Substitutions in a minibinder against an RNase II-type S1 domain protein

The target was the RNase II-type exonuclease C-terminal S1 domain-containing protein from Rhodanobacter thiooxydans.

Target sequence: MLAPRVGEVFNGAIVEVGHDDPGKGTVIVRDPAVEASVSGAASLPLGADVRVSLVEADPVRRVTRFALAG

Starting binder sequence: DDDDDDDDRDIRKVRPLFSVFINFAKRLMRNPGDDSLRSLMQRLAERIKRIARKSKKARRLLRQMLASAATEFDPEVYSFIMSFLSIQ

A model of the two together, with the target as the first chain:
Amino acid sequence: MLAPRVGEVFNGAIVEVGHDDPGKGTVIVRDPAVEASVSGAASLPLGADVRVSLVEADPVRRVTRFALAG
Amino acid sequence: DDDDDDDDRDIRKVRPLFSVFINFAKRLMRNPGDDSLRSLMQRLAERIKRIARKSKKARRLLRQMLASAATEFDPEVYSFIMSFLSIQ
Repeated sequence: MLAPRVGEVFNGAIVEVGHDDPGKGTVIVRDPAVEASVSGAASLPLGADVRVSLVEADPVRRVTRFALAG
Repeated sequence: DDDDDDDDRDIRKVRPLFSVFINFAKRLMRNPGDDSLRSLMQRLAERIKRIARKSKKARRLLRQMLASAATEFDPEVYSFIMSFLSIQ
């Protein structure tokens, strides 16, 4: 349950970056094990280990979004 | 498709995907009933396989990582990993 954890920072890896929008992509958070959308830079560092903050978690709409924390 | 420009992107994806995949495989072996983790691993395996089909360089790197894994990990861990990847 991630909704109460908005604002927390997690460790993940950038595994996808948009071809048309390199500021958006996909992060795999290690703990908890989650695949989700990520944004927050002009160009996400594909393949890098990153710290990400949980910026939106809406279980009704099934939306989970992260942003680069660093 | 000719994806020479995408080869660098595919190579960059494979290492972190494999690293995460190994971590998750070990967790799932300790807790086999974790269906959400299993489902995520299935999706990650499909991403890895799709990249390996598309890029010769990424496929070569994956084979190197698998060869290292075969010597570093217990045979049970390696076999479990291979059951998701379906690579001969």

All structures and outcomes described here were predicted by computer rather than measured.

The first mutant was Asp6→Met/Arg9→Leu. In the binder's first helix, Asp6 had no stable target contact, while Arg9 hydrogen-bonded to the backbone of target Val17 and lay against His19 and Leu46. The change was predicted to hurt binding. Neither new residue engaged the target, and binder Arg12 lost target Leu46. Leucine's side chain cannot donate a hydrogen bond, which may explain the cost.

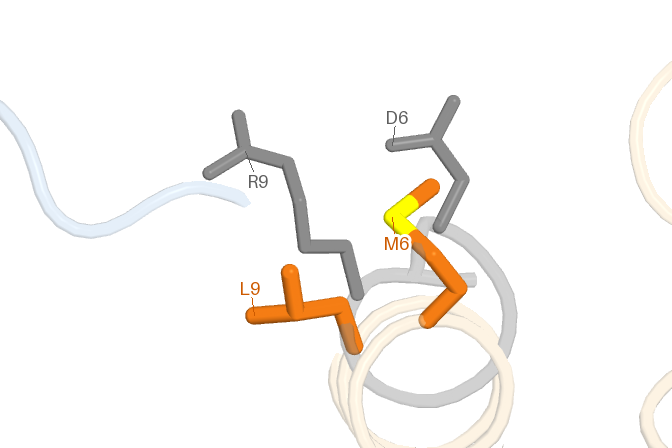
Arg9→Leu and Asp6→Met, with the old binder overlaid on the new pose, old side chains gray and new ones orange; target residues, blue elsewhere, are too distant to appear. Here and below, any dashes link polar atoms that lie close in one sampled model; a bond that most other predictions lack is treated as absent in the text.

Arg12→Gly/Arg27→Met/Phe73→Val altered two first-helix arginines and a loop residue with no lasting target contact. Arg12 had rested on target Leu46, and Arg27 had hydrogen-bonded to the backbone of target Arg30. The modelled binder gripped less firmly than the incumbent, the best design so far. Gly12 only grazed Leu46, and Met27 lay against Arg30 without the hydrogen bond. The pose shifted and binder Lys13 lost its salt bridge to target Glu16, so the cause was hard to localize.

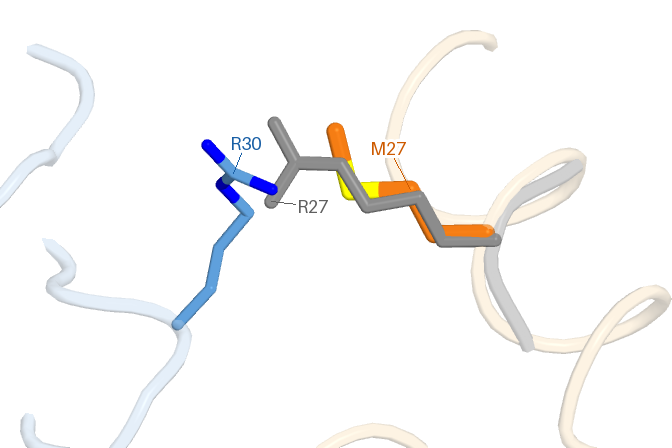
Arg27→Met beside target Arg30, with the old binder overlaid on the new pose.

Asp6→Asn/Leu44→Glu changed the noncontacting Asp6 and a second-helix leucine that touched target Ile28. In summary, the prediction was a large setback. Glu44 still reached Ile28 but brought a negative charge close to target Glu35, making repulsion a likely cause.

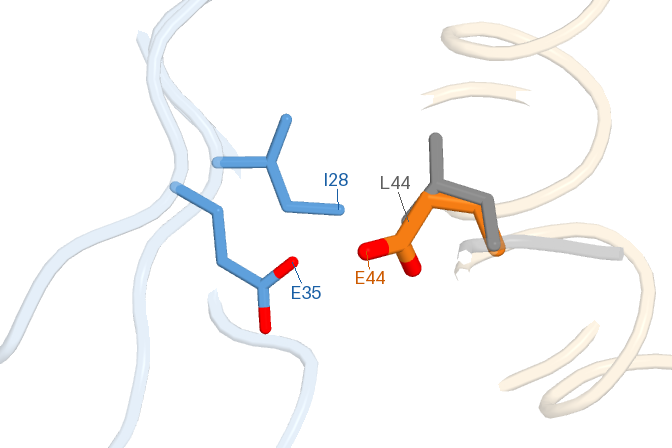
Leu44→Glu with target Ile28 and Glu35.

Arg9→His/Arg47→Asn replaced the arginine bonded to target Val17 and a second-helix arginine that formed salt bridges with target Glu16 and Glu35. There was reason to expect much weaker binding. His9 retained only target Leu46, and Asn47 found no partner. Both side chains were probably too short, and lacked the reliable positive charge, to stand in for arginine.

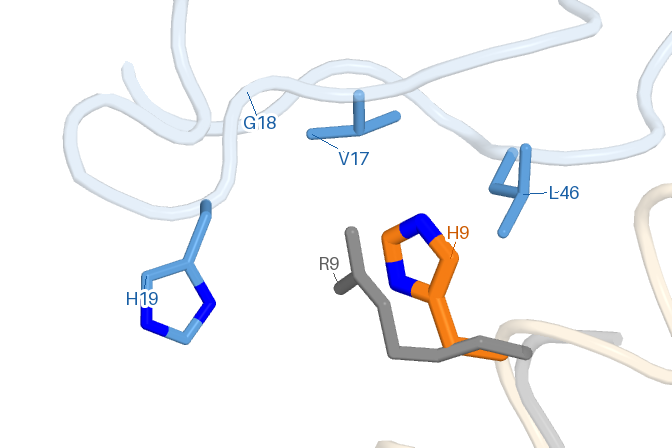
Arg9→His with target Val17, Gly18, His19 and Leu46.

Phe24→Val/Arg47→His removed the same salt-bridging arginine and a first-helix ring that sat against target Ile28, Arg30 and Ala33. The change was predicted to hurt binding badly. The binder could not be placed reliably, so its new contacts were unknown. Losing packing and charge pairing together may have left too little to hold it.

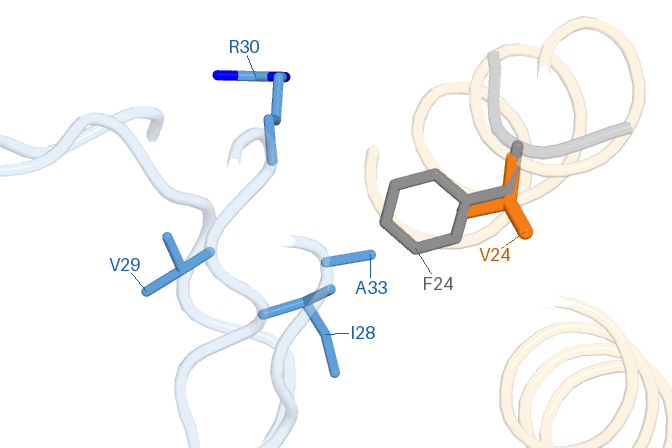
Phe24→Val, overlaid on the earlier pose, with target Ile28, Val29, Arg30 and Ala33.

Leu37→Lys/Leu44→Ile lay in the second helix, where Leu37 skimmed target Ala33 and Leu44 met target Ile28. It yielded a binder computed to grip far less firmly than the incumbent. Lys37 hydrogen-bonded to the backbone of target Arg30, and Ile44 kept Ile28. However, binder Arg27 now sat near the like-charged Arg30, binder Phe24 lost Ala33, and binder Arg12 and Lys13 lost target Leu46. These costs plausibly outweighed the new bond.

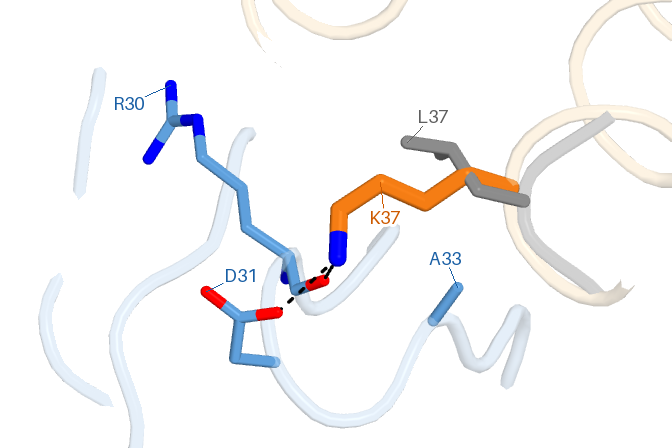
Leu37→Lys with target Arg30, Asp31 and Ala33, the old binder overlaid on the new pose.

Leu17→Tyr/Arg47→Glu replaced a first-helix leucine resting on target Val15 and reversed the charge facing target Glu16 and Glu35. Overall, it was a major predicted setback. No dependable pose emerged. An acid facing two acids was a likely problem, though the bulkier tyrosine could have contributed.

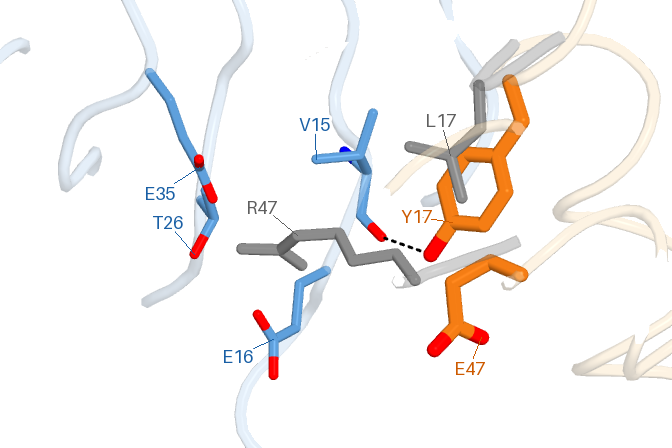
Arg47→Glu and Leu17→Tyr with target Val15, Glu16, Thr26 and Glu35.

Lys13→Tyr/Phe24→Leu exchanged a first-helix lysine that touched target Leu46 and salt-bridged Glu16, along with the ring on target Ile28, Arg30 and Ala33. Much weaker binding was expected. Tyr13 lay against target Val15, Glu16 and Leu46 and hydrogen-bonded to the Val17 backbone, while Leu24 merely brushed Arg30. The new contacts apparently could not repay the loss of the salt bridge and the ring's packing.

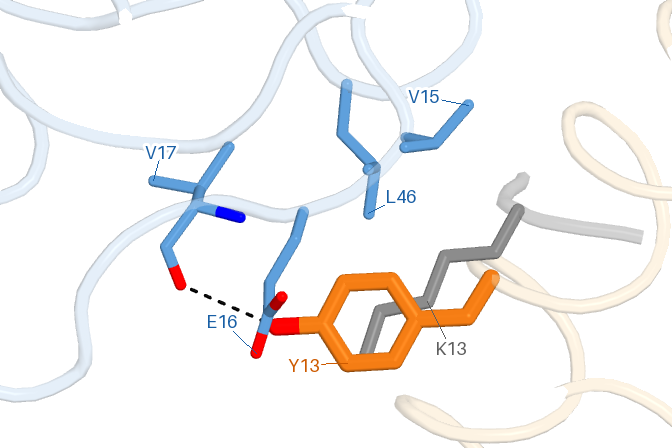
Lys13→Tyr with target Val15, Glu16, Val17 and Leu46.

Arg27→Leu/Leu40→Lys/Arg47→Met replaced the arginines that held the target's Arg30 backbone and its two glutamates, plus a second-helix leucine covering target Ala33, Val34 and Glu35. The change was predicted to hurt binding severely. The pose was too uncertain to read contacts from, but the result fitted those of the other mutants lacking Arg47.

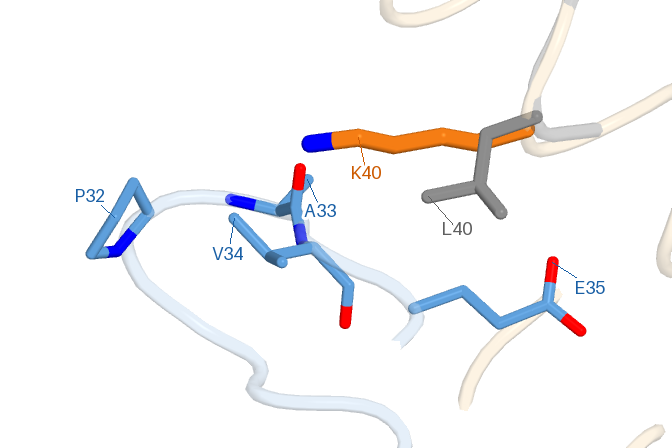
Leu40→Lys, overlaid on the earlier pose, with target Pro32, Ala33, Val34 and Glu35.

Phe24→Lys/Arg47→Gln again altered the ring beside target Arg30 and the partner of target Glu16 and Glu35. The modelled grip was far less firm than the incumbent's, with no trustworthy placement. Glutamine cannot form salt bridges, and the lysine may have been repelled by Arg30.

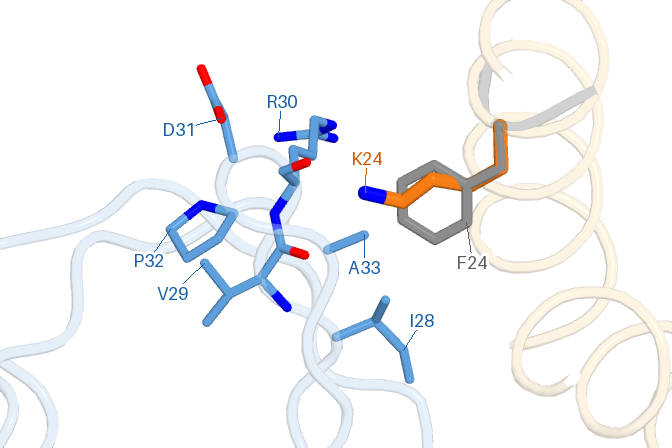
Phe24→Lys, overlaid on the earlier pose, with target Ile28 through Ala33.

Asp1→Ser/Pro16→Gly changed the binder's noncontacting first residue and a first-helix proline that leaned on target Gly47. In summary, this was a predicted improvement, and the mutant became the incumbent. Ser1 made no stable contact, and Gly16 lightly touched target Ala13, Val15 and Gly47. These contacts did not explain the gain, though removing a proline may have eased strain in the helix.

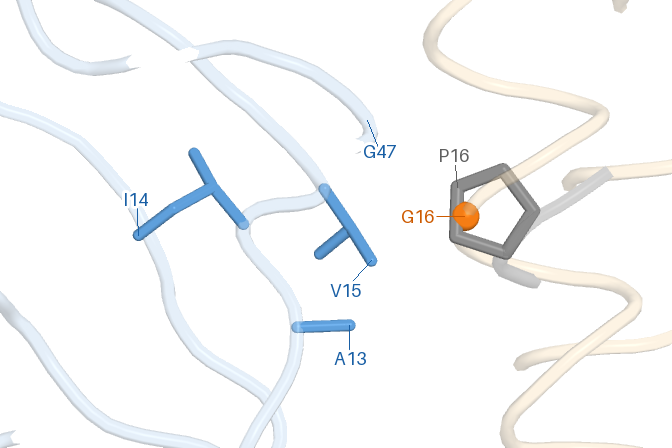
Pro16→Gly with target Ala13, Ile14, Val15 and Gly47.

Phe24→His/Arg27→Met/Leu44→Asn replaced the ring on target Ile28, Arg30 and Ala33, the arginine bonded to the Arg30 backbone, and the leucine on Ile28. There was reason to expect stronger binding, and all three substitutions were carried forward. His24 kept Arg30 and Ala33 while hydrogen-bonding to the backbone of target Val29 and Arg30. Met27 rested on target Asp31, and Asn44 grazed target Ile28 and Glu35. Binder Ser19 gained a hydrogen bond to target Asp49, and binder Val20 and Asn23 met target Ala13 and Arg30, respectively. A ring able to bond to exposed backbone probably suited this site, although no substitution was tested alone.

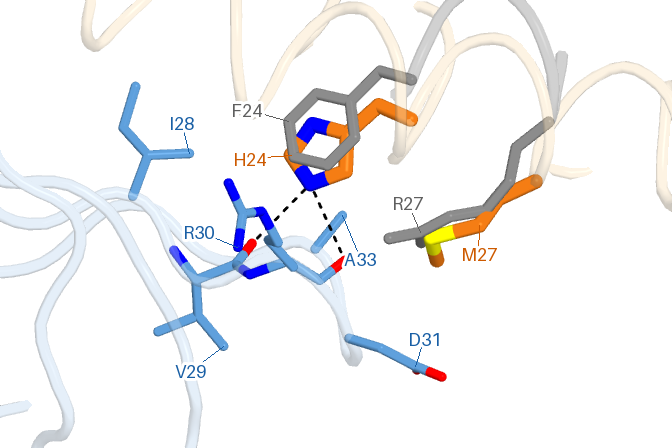
Phe24→His and Arg27→Met with target Ile28, Val29, Arg30, Asp31 and Ala33.

Arg9→His/Gly16→Ser/Leu17→Lys changed the arginine bonded to target Val17, the glycine near target Gly47 and the leucine on target Val15. It was predicted to hurt binding. Ser16 met Gly47, and Lys17 kept Val15 while salt-bridging target Glu16, but His9 held only target Leu46. Binder Ser19 and Val20 also lost target Asp49 and Ala13. The lost hydrogen bonds may have mattered more than the added charge pair.

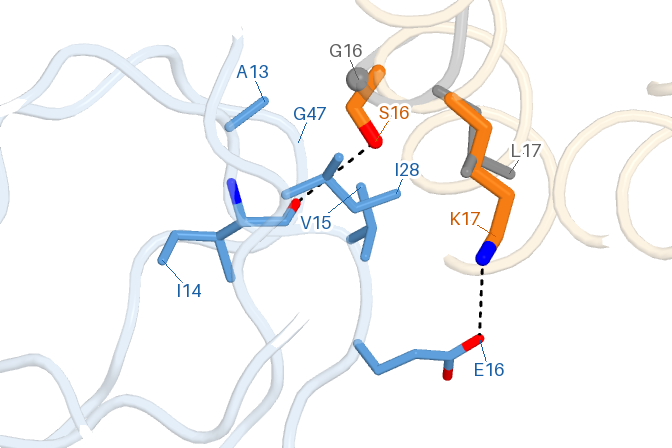
Gly16→Ser and Leu17→Lys with target Ala13, Val15, Glu16 and Gly47 among the residues drawn.

Arg9→Ile/Lys13→Phe put hydrophobic side chains in place of those bonded to the target's Val17 backbone and Glu16. It yielded a binder predicted to grip far less firmly than the incumbent. Ile9 touched target Leu46, and Phe13 covered target Val15, Leu46 and Gly47. Binder Arg12 gained a hydrogen bond to the Leu46 backbone, but binder Ser19 lost target Asp49. Nonpolar packing seemed a poor exchange for the polar links.

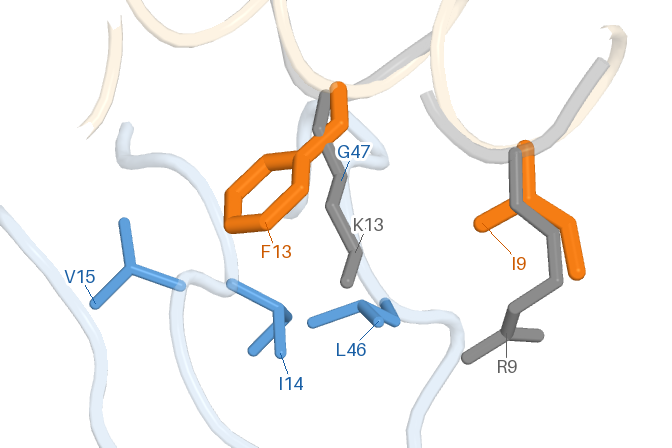
Lys13→Phe and Arg9→Ile with target Ile14, Val15, Leu46 and Gly47, the old binder overlaid on the new pose.

Arg9→Trp/Lys13→Trp/Ser19→Trp changed the same two basic residues and a first-helix serine hydrogen-bonded to target Arg30 and Asp49. The computed result was a large setback. Trp9 just reached target Leu46, Trp13 lay on target Leu46 and Gly47, and Trp19 made no lasting contact. The large rings reproduced none of the old residues' polar bonds, which probably accounted for the loss.

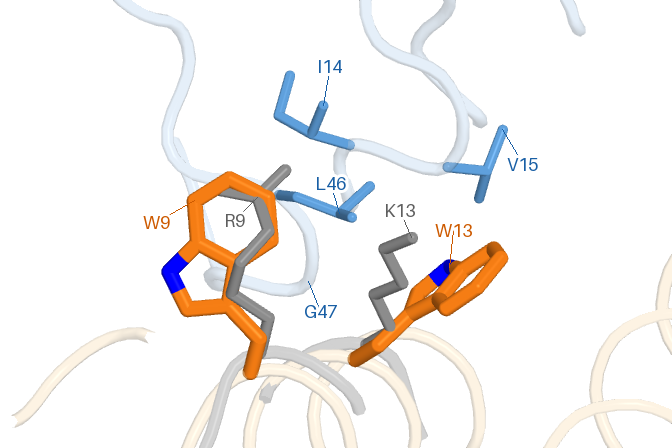
Lys13→Trp and Arg9→Trp with target Ile14, Val15, Leu46 and Gly47, the old binder overlaid on the new pose.

Leu40→Met/Asn44→Met involved the second helix, where Leu40 lay on target Ala33 and Val34 and Asn44 skimmed target Ile28 and Glu35. Binding was expected to be much weaker. Both methionines pressed against Ile28, and Met40 kept the leucine's partners, while binder Lys13 stopped packing against target Glu16. The contacts did not readily explain so large a drop.

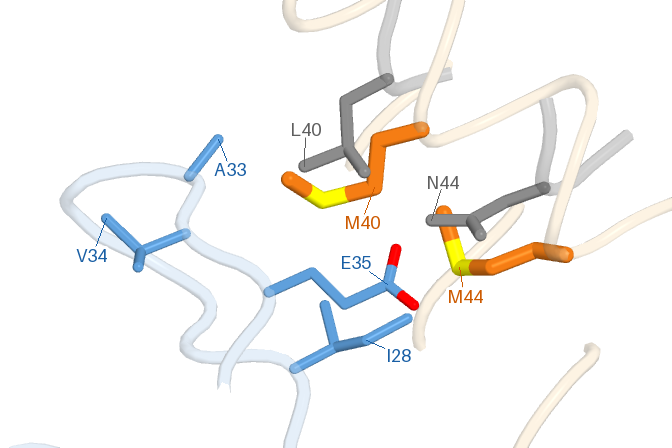
Leu40→Met and Asn44→Met with target Ile28, Ala33, Val34 and Glu35.

Arg12→Gly/Asn23→Ser shortened two first-helix residues that touched target Leu46 and Arg30, respectively. The change was predicted to help binding, and the mutant became the incumbent. Gly12 brushed target Ile14, Leu46 and Gly47, Ser23 added a hydrogen bond to Arg30, and binder Arg47 regained its salt bridge to target Glu16. These polar gains may have been responsible. Arg12→Gly had also appeared in an earlier losing mutant, so its own contribution remained unclear.

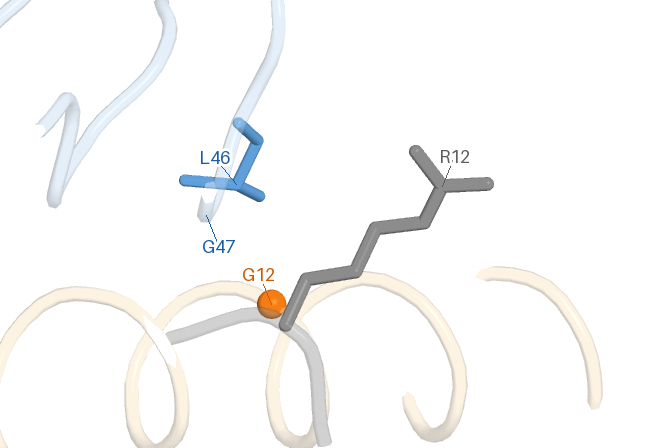
Arg12→Gly with target Leu46 and Gly47.

His24→Leu/Asn44→Tyr replaced the histidine bonded to the backbone of target Val29 and Arg30 and the asparagine near target Ile28 and Glu35. The modelled binder gripped far less firmly than the incumbent. Tyr44 lay on Ile28 and hydrogen-bonded to Glu35, but Leu24 scarcely reached target Arg30 and Ala33, and binder Ser19 and Val20 lost contacts with Arg30. A looser hold on that target loop was the likely reason.

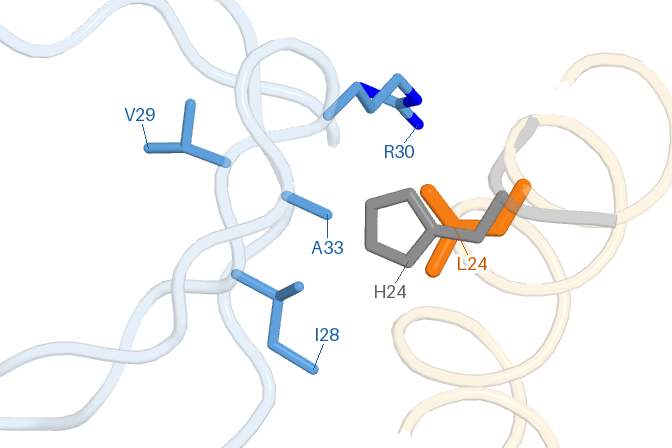
His24→Leu with target Ile28, Val29, Arg30 and Ala33.

The best design carried Asp1→Ser/Arg12→Gly/Pro16→Gly/Asn23→Ser/Phe24→His/Arg27→Met/Leu44→Asn. It was predicted to bind far better than the start, with a confidently modelled interface.

Final binder sequence: SDDDDDDDRDIGKVRGLFSVFISHAKMLMRNPGDDSLRSLMQRNAERIKRIARKSKKARRLLRQMLASAATEFDPEVYSFIMSFLSIQ

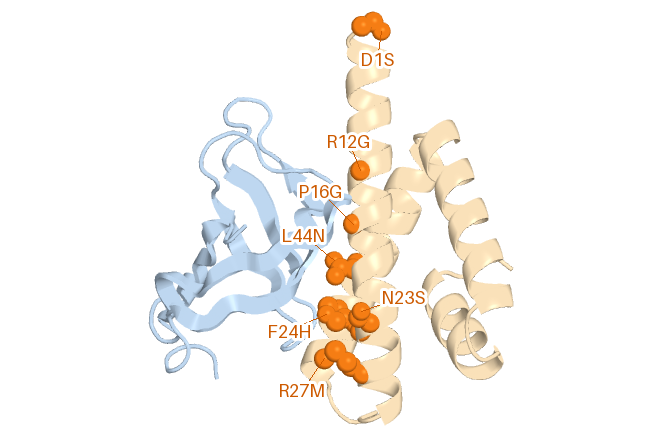
The final complex, with the target pale blue, the binder pale orange and side chains that differ from the start as orange spheres.

The predictions favored long, basic side chains at three binder positions: Arg9 reaching the backbone of target Val17, Lys13 pairing with target Glu16, and Arg47 bridging target Glu16 and Glu35. Every mutant that replaced one of them fared worse, though always alongside other substitutions. Around target Arg30, they favored compact hydrogen-bonding residues, namely binder His24, Ser23 and Ser19, the last also bonding to target Asp49. Moderate nonpolar side chains completed the interface, with binder Leu17 on target Val15, Val20 on target Ala13, Ile28 and Arg30, Met27 on target Asp31, and Leu40 on target Ala33.

The favored combinations also had glycine at binder positions 12 and 16 and a small, neutral asparagine at 44. The predictions went against mutants with acids facing the target's glutamates, aromatic rings at binder position 13, aliphatic residues or lysine at 24, or bulkier replacements for Asn44. Added packing was generally not predicted to make up for a lost salt bridge or backbone hydrogen bond.